Student: The target is a PEGA domain-containing protein from Myxococcota: MTGKLALASLLLTAACAGPARVRVQFAGAPPEALVTVDDRYIGKLGRLQKAGGIELPEGTHRVTVEAVGFFPHDQLVEVSAEAPPPPVQVELEAIPD

The starting binder is a nanobody: EVKLVESGGGLVQPGGSLRLSCAASGSTSGIVVRGWYRQTPGKQRDLVADIDSNGYIDYGDSVKGRFTISRDNTKNTVYLQMNSLKPEDTAVYYCYGLIRRAQRYWGQGTQVTVSS

Structure prediction before any mutation:
């Protein structure tokens, strides 16, 4: 596409203006805990911490952290580029035997 | 419902190799982790290796560098290549699959015996 295709420039601008994405970090224990965001499995807690988290679009997200032998954890996380959330810190509590 | 079937166990001399297979059938789309645990009598099952739906792999400390987990998604099968086997690796090896809400599915187990 050359300079005589100014319409393509307008299309590229609109196509590139997707929702803002913000890196959300994770921390806590146990490292094998499964992390789900908006009912979508995203990885194990220890791996997400090592990777520096994941990118999520702005808005409210439901984060679930669960492991066999531990009480599950649910929380809502507000994701904003202007005020990025602190790391999602989860220490699962072991179920007494 | 998910069904897991192991194969490939047996008797092998120290330093030998075995390859375990775990075929999954049924409603497998919800499985987010697949792998292997092993158990000796009177002990809890220990992680050997697993692989998650993102392709990340974890190994138990005692098998790192000797065992390799892999998968073939077209056959819905996970493999465990076990090299440099030691008598300490003698155990029943269980294939497992894990879905959300910490629900696990287990295979029947396959015996691996490492002995002279």
């Amino acid at each position: 596409m050359t300079g005589k295709l100014a319409l393509a420039s307008l299309l590229l601008t609109a196509a590139c203006a997707g929702p803002a994405r913000v890196r959300v970090q994770f921390a806590g224990a146990p490292p094998e805990a499964l992390v789900t965001v908006d009912d979508r499995y995203i990885g194990k807690l220890g791996r997400l911490q090592k990777a520096g988290g994941i990118e999520l679009p702005e808005g409210t997200h439901r984060v679930t952290v669960e492991a066999v032998g531990f009480f599950p954890h649910d929380q809502l996380v507000e994701v904003s580029a202007e005020a990025p959330p602190p790391p999602v810190q989860v220490e699962l509590e072991a179920i007494p035997d | 419902e998910v069904k897991l079937v192991e194969s490939g166990g047996g008797l092998v001399q120290p330093g030998g190799s075995l390859r375990l297979s775990c075929a999954a059938s049924g409603s497998t789309s919800g499985i987010v982790v697949r792998g292997w645990y092993r158990q000796t009598p009177g002990k809890q099952r220990d992680l050997v290796a697993d692989i998650d739906s993102n392709g990340y792999i974890d190994y138990g400390d005692s098998v790192k560098g000797r065992f390799t987990i892999s998968r073939d998604n077209t056959k819905n099968t996970v493999y465990l290549q076990m090299n440099s086997l030691k008598p300490e690796d003698t155990a029943v090896y269980y294939c497992y699959g894990l879905i959300r809400r910490a629900q696990r599915y287990w295979g029947q187990g396959t015996q691996v015996t490492v002995s002279s």

Where do they meet?

Tutor: Numbering each chain sequentially, the target offers strands carrying Leu34, Tyr41, Lys44 and Glu66, with Arg47 in a helix. The binder's CDR2 loop faces Tyr41, Lys44 and Arg47, CDR1 touches Tyr41, and CDR3 reaches Leu34 and Glu66. All structures and outcomes here are computed, not measured.

Student: The starting design is our reference, and each round mutates the binder. With valine 33 to isoleucine in CDR1, is the predicted complex more or less stable?

Tutor: Far less stable. Val33 only grazes the target's Leu34 and Tyr41, and the variant has no reliable pose. Those light contacts don't explain why one extra carbon costs so much.

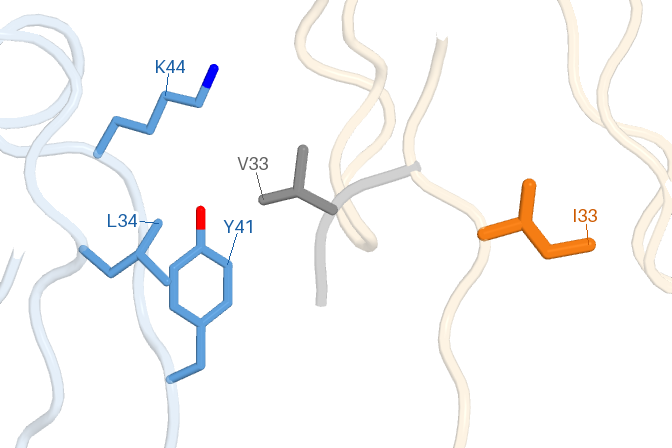
Valine 33 to isoleucine overlaid on the reference pose near target Leu34, Tyr41 and Lys44, with the old side chain gray, the new orange and the target blue. Only one of the repeated predictions is pictured each time, with dashes for its possible hydrogen bonds; the discussion ignores those that don't recur across predictions.

Student: Does predicted binding rise after aspartate 50 to tyrosine and aspartate 52 to glycine in CDR2?

Tutor: No, it falls steeply, with no dependable pose. Asp50 forms a salt bridge with the target's Lys44, while Asp52 hydrogen-bonds to its Tyr41. Both carboxylates go, so either loss could be responsible.

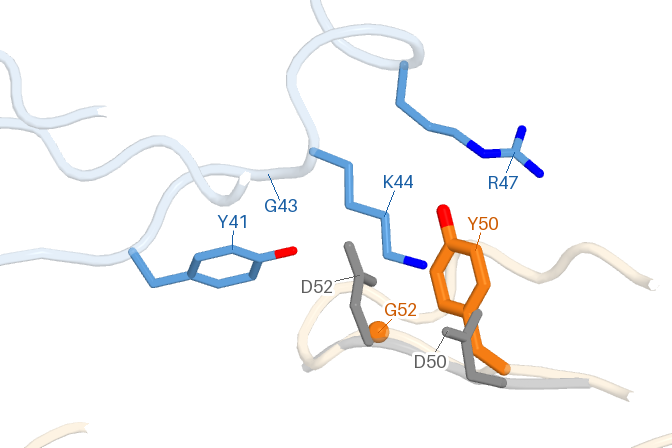
Aspartate 50 to tyrosine and aspartate 52 to glycine overlaid on the reference pose, near target Tyr41, Lys44 and Arg47.

Student: Aspartate 58 to serine, also in CDR2, would impair recognition. True?

Tutor: Not true; predicted recognition stays steady. Asp58 pairs with the target's Lys44 and Arg47. Serine gives up both salt bridges but hydrogen-bonds to Lys44, and the binder's Leu47 gains contact with target Glu32. This charge seems dispensable, though the reference stays unchanged.

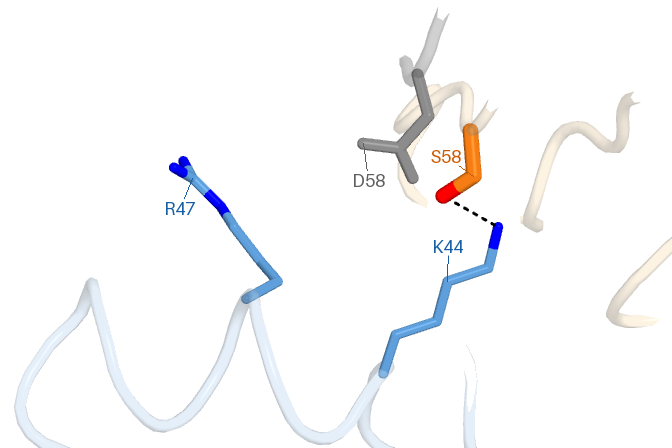
Aspartate 58 to serine, with target Lys44 and Arg47.

Student: Do valine 33 to histidine and, in CDR3, arginine 101 to tyrosine leave binding intact?

Tutor: Yes, essentially untouched in the prediction. His33 hydrogen-bonds to the target's Tyr41 and rests against Lys44, while Tyr101, like the arginine, merely brushes Glu66. The binder loses Asp50's salt bridge and Asp52's hydrogen bond, so gains may offset losses. We keep the reference.

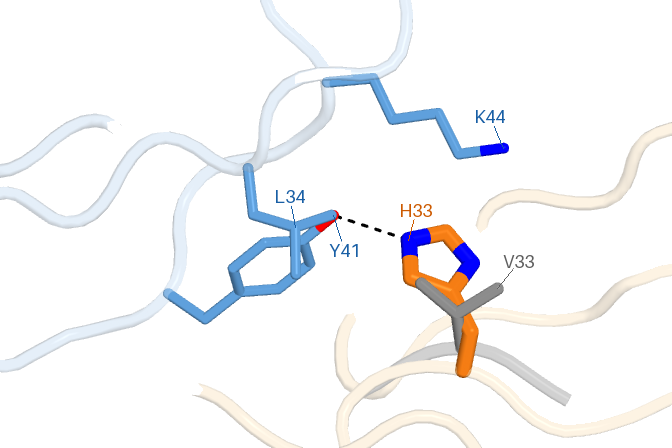
Valine 33 to histidine, with target Leu34, Tyr41 and Lys44.

Student: Would aspartate 50 to glutamine alone make the modelled complex more or less stable?

Tutor: Much less stable, with no convincing pose. Glutamine is longer and neutral, so it cannot form the salt bridge to target Lys44. That suggests a short acid suits this spot.

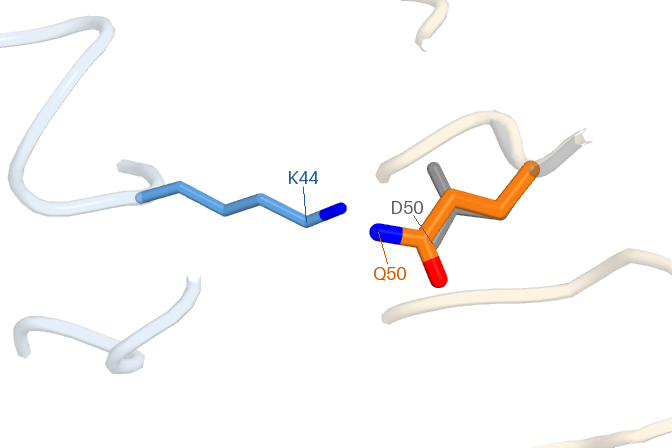
Aspartate 50 to glutamine overlaid on the reference pose, with target Lys44.

Student: Is binding expected to rise after tyrosine 56 to aspartate in CDR2 and arginine 100 to serine in CDR3?

Tutor: Yes, it rises, and this becomes the reference. Tyr56 simply lies against the target's Arg47; Asp56 adds a salt bridge to it and a backbone hydrogen bond with Lys44. Arg100 hardly reaches target Asp39, and Ser100 has no lasting contact. The new charge pair is a plausible cause, but the two mutations aren't separated.

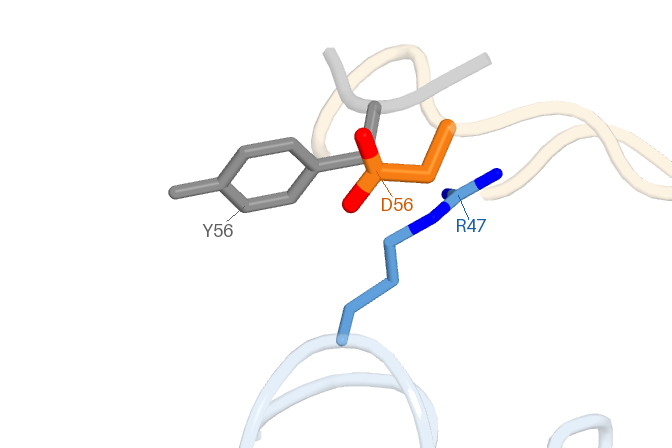
Tyrosine 56 to aspartate, with target Arg47.

Student: Aspartate 50 to glycine with arginine 101 to asparagine would impair recognition. True?

Tutor: True, predicted recognition is badly impaired and the pose uncertain. In this reference, Arg101 lies against target Thr64 and pairs with Asp74, while Asp50 still holds Lys44. Two salt bridges are removed together, so we can't divide the blame.

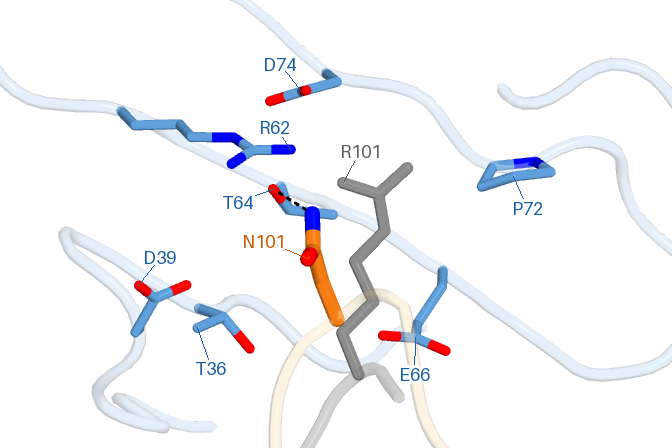
Arginine 101 to asparagine, with target residues including Thr64, Glu66 and Asp74.

Student: Do valine 32 to tryptophan in CDR1 and aspartate 58 to tryptophan leave predicted binding intact?

Tutor: No, they impair it severely, leaving no reliable pose. Val32 sits against the target's Tyr41, and Asp58 against Lys44. Since serine is tolerated at 58, crowding by either large ring seems likelier than lost charge.

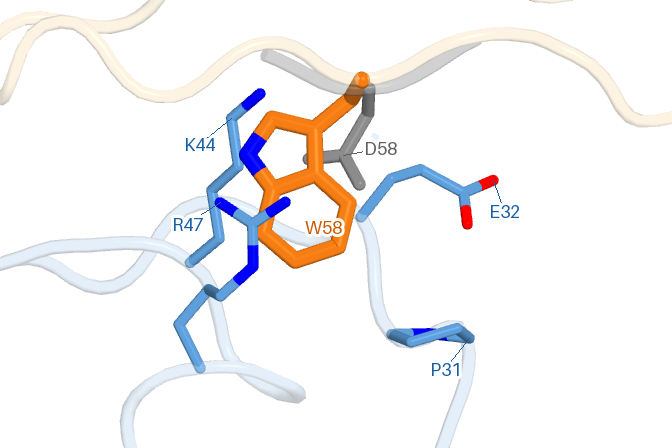
Aspartate 58 to tryptophan overlaid on the reference pose, with target Pro31, Glu32, Lys44 and Arg47.

Student: On this reference, does valine 33 to isoleucine make the computed complex more or less stable?

Tutor: Far less stable again, without a trustworthy pose. Val33 now nestles against target Leu34 and Tyr41. Isoleucine's branched shape may fit poorly, but size alone can't explain it, since the larger histidine is tolerated in round four.

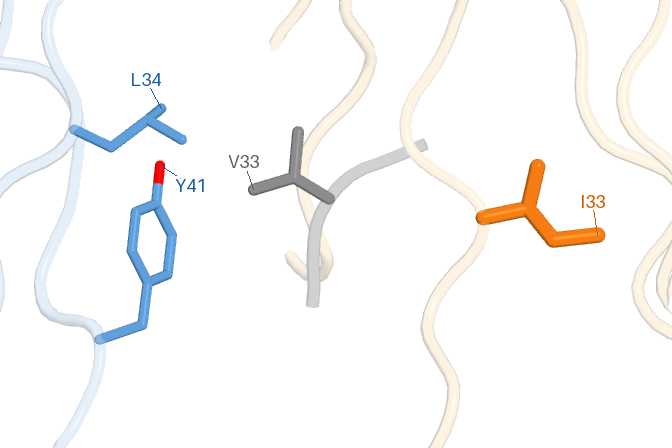
Valine 33 to isoleucine overlaid on the reference pose, with target Leu34 and Tyr41.

Student: Does predicted binding rise after aspartate 58 to phenylalanine?

Tutor: Yes, it rises, and Phe58 joins the reference. The salt bridges to target Lys44 and Arg47 give way to a ring packed against Pro31, Glu32 and Lys44. Meanwhile the binder's Asp52 gains a salt bridge to Lys44. With neighbouring acids serving those charges, position 58 is probably more useful covering proline and the hydrocarbon parts of long side chains.

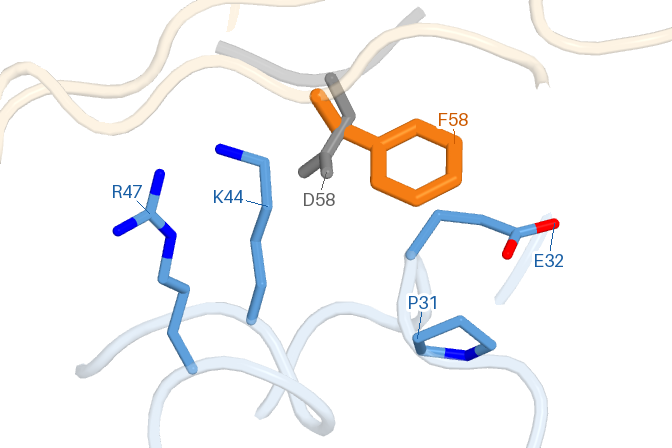
Aspartate 58 to phenylalanine, with target Pro31, Glu32, Lys44 and Arg47.

Student: Aspartate 50 to asparagine with serine 53 to arginine, both in CDR2, would impair recognition. True?

Tutor: True, predicted recognition suffers greatly, and no clear pose emerges. Asparagine keeps aspartate's size but lacks its charge for target Lys44, which fits the other losses at 50. However, Ser53 only skims target Tyr41, and an arginine there, near a positive patch, could also hurt.

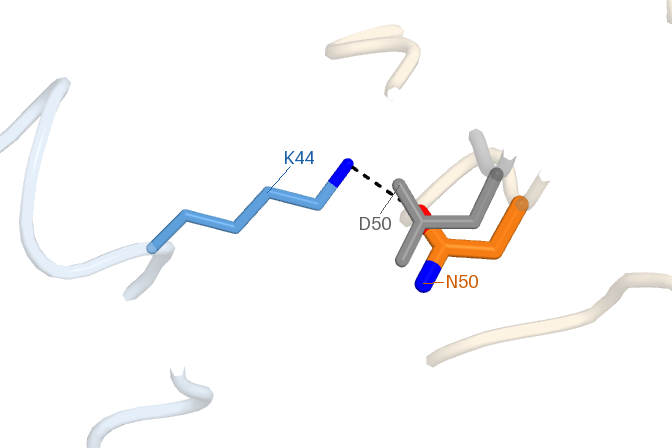
Aspartate 50 to asparagine, with target Lys44.

Student: Does leucine 98 to phenylalanine in CDR3 leave binding intact?

Tutor: Yes, and it is predicted to improve it, so we carry Phe98 forward. Leu98 scarcely reaches the target's Leu34 in the reference, whereas the ring packs against both Leu34 and Glu66. Better filling apparently outweighs the binder's Arg101 losing a salt bridge to Glu66.

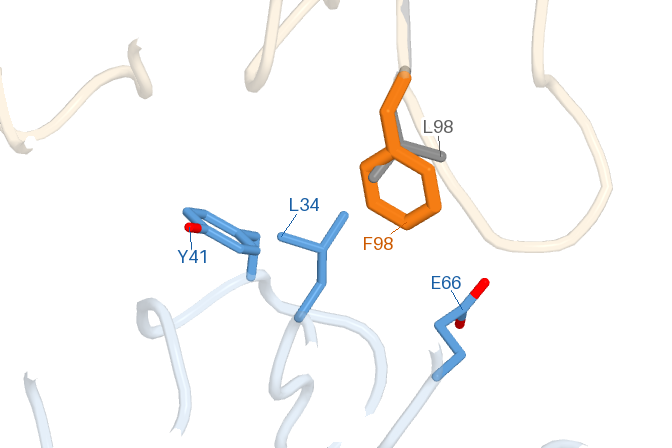
Leucine 98 to phenylalanine, with target Leu34, Tyr41 and Glu66.

Student: With phenylalanine 98 to valine, is the modelled complex more or less stable?

Tutor: Less stable, so Phe98 stays. Valine keeps contact with target Leu34 but no longer reaches Glu66. All three residues tried here are hydrophobic, so the ring's reach is probably what counts.

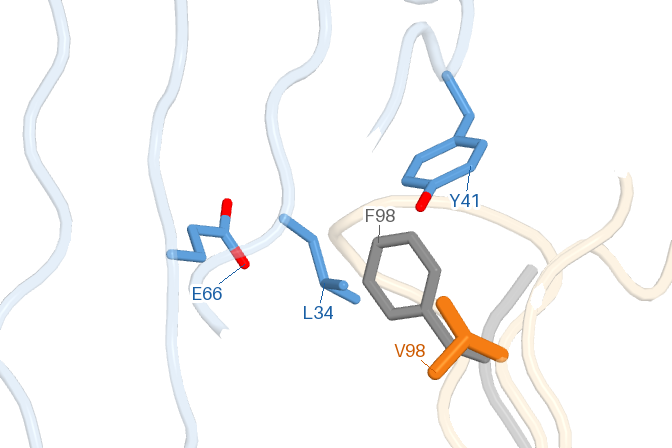
Phenylalanine 98 to valine, with target Leu34, Tyr41 and Glu66.

Student: Does computed binding rise after aspartate 52 to histidine and arginine 101 to phenylalanine?

Tutor: No, it falls sharply, and the pose is unresolved. Asp52 engages target Tyr41 and Lys44. Arg101 pairs with target Asp74, despite the like-charged Arg62 nearby. Neither ring preserves those charge pairs, though either mutation could dominate.

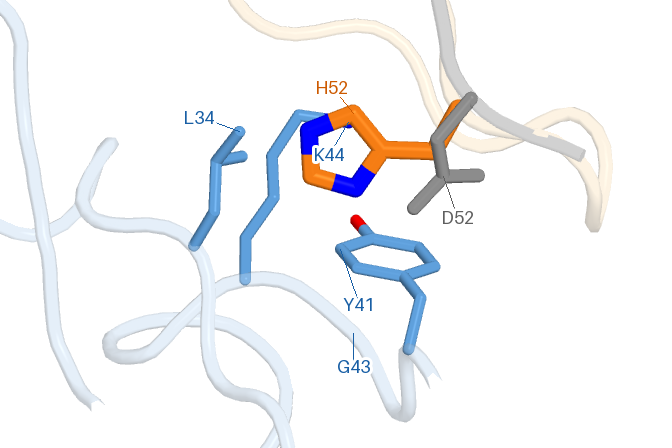
Aspartate 52 to histidine overlaid on the reference pose, with target Leu34, Tyr41 and Lys44.

Student: Valine 33 to serine with aspartate 56 to asparagine would impair recognition. True?

Tutor: True, predicted recognition is greatly impaired, with no credible pose. Serine offers less nonpolar surface to target Leu34 and Tyr41, and asparagine cannot salt-bridge to Arg47. Both may contribute.

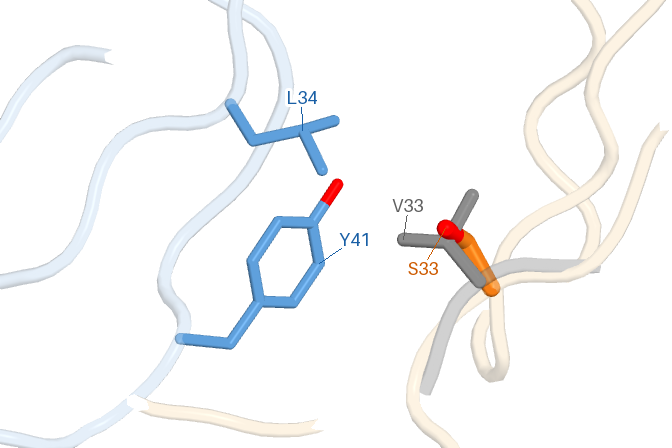
Valine 33 to serine overlaid on the reference pose, with target Leu34 and Tyr41.

Student: Does isoleucine 51 to aspartate in CDR2 leave predicted binding intact?

Tutor: Yes, essentially untouched, and the reference stands. Ile51 is barely in reach of target Lys44, and Asp51 finds no steady partner. The binder's Asp52 loses its salt bridge and Phe58 some packing, while Arg101 regains target Glu66. Extra negative charge seems to add little without a partner.

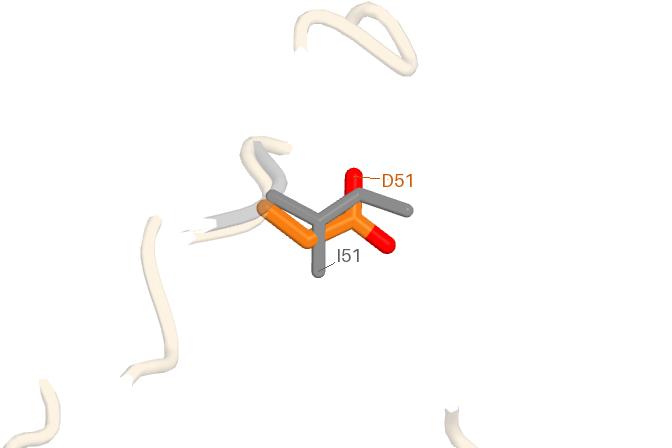
Isoleucine 51 to aspartate, with no target residue close enough to be drawn.

Student: Which design is best overall?

Tutor: The one from round twelve, carrying Asp56, Phe58, Phe98 and Ser100. Its modelled interface is confident, and it is predicted to bind far better than the start: EVKLVESGGGLVQPGGSLRLSCAASGSTSGIVVRGWYRQTPGKQRDLVADIDSNGDIFYGDSVKGRFTISRDNTKNTVYLQMNSLKPEDTAVYYCYGFISRAQRYWGQGTQVTVSS

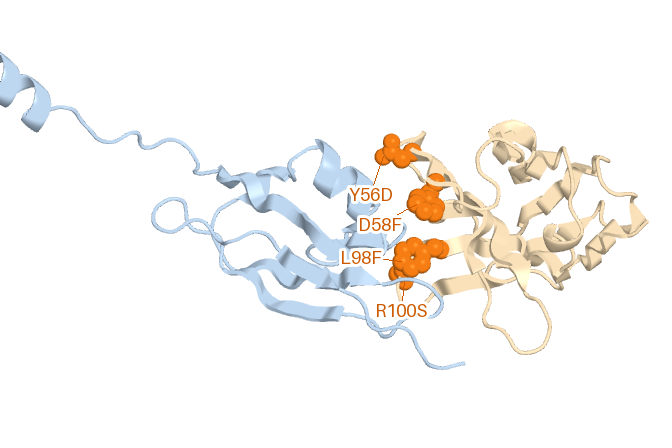
The final complex, target pale blue and binder pale orange, with side chains that differ from the start as orange spheres.

Student: So what does this target want from a binder?

Tutor: The predictions favor short acids at binder positions 50, 52 and 56, facing the target's Tyr41, Lys44 and Arg47, with the clearest evidence for Asp50. They favor phenylalanine at 58, against target Pro31, Glu32 and Lys44, and at 98, against Leu34 and Glu66. Valines at 32 and 33 suit the area around target Tyr41. Binder Arg101 and Arg104 pair with target Asp74 and Glu66, and binder Tyr37, Tyr96 and Trp106 surround target Val68, though these contacts aren't tested singly.

The predictions argue against replacing Asp50, putting isoleucine at 33 or shrinking 98. Paired mutations also suggest caution about removing the acids at 52 and 56, or placing tryptophans at 32 and 58.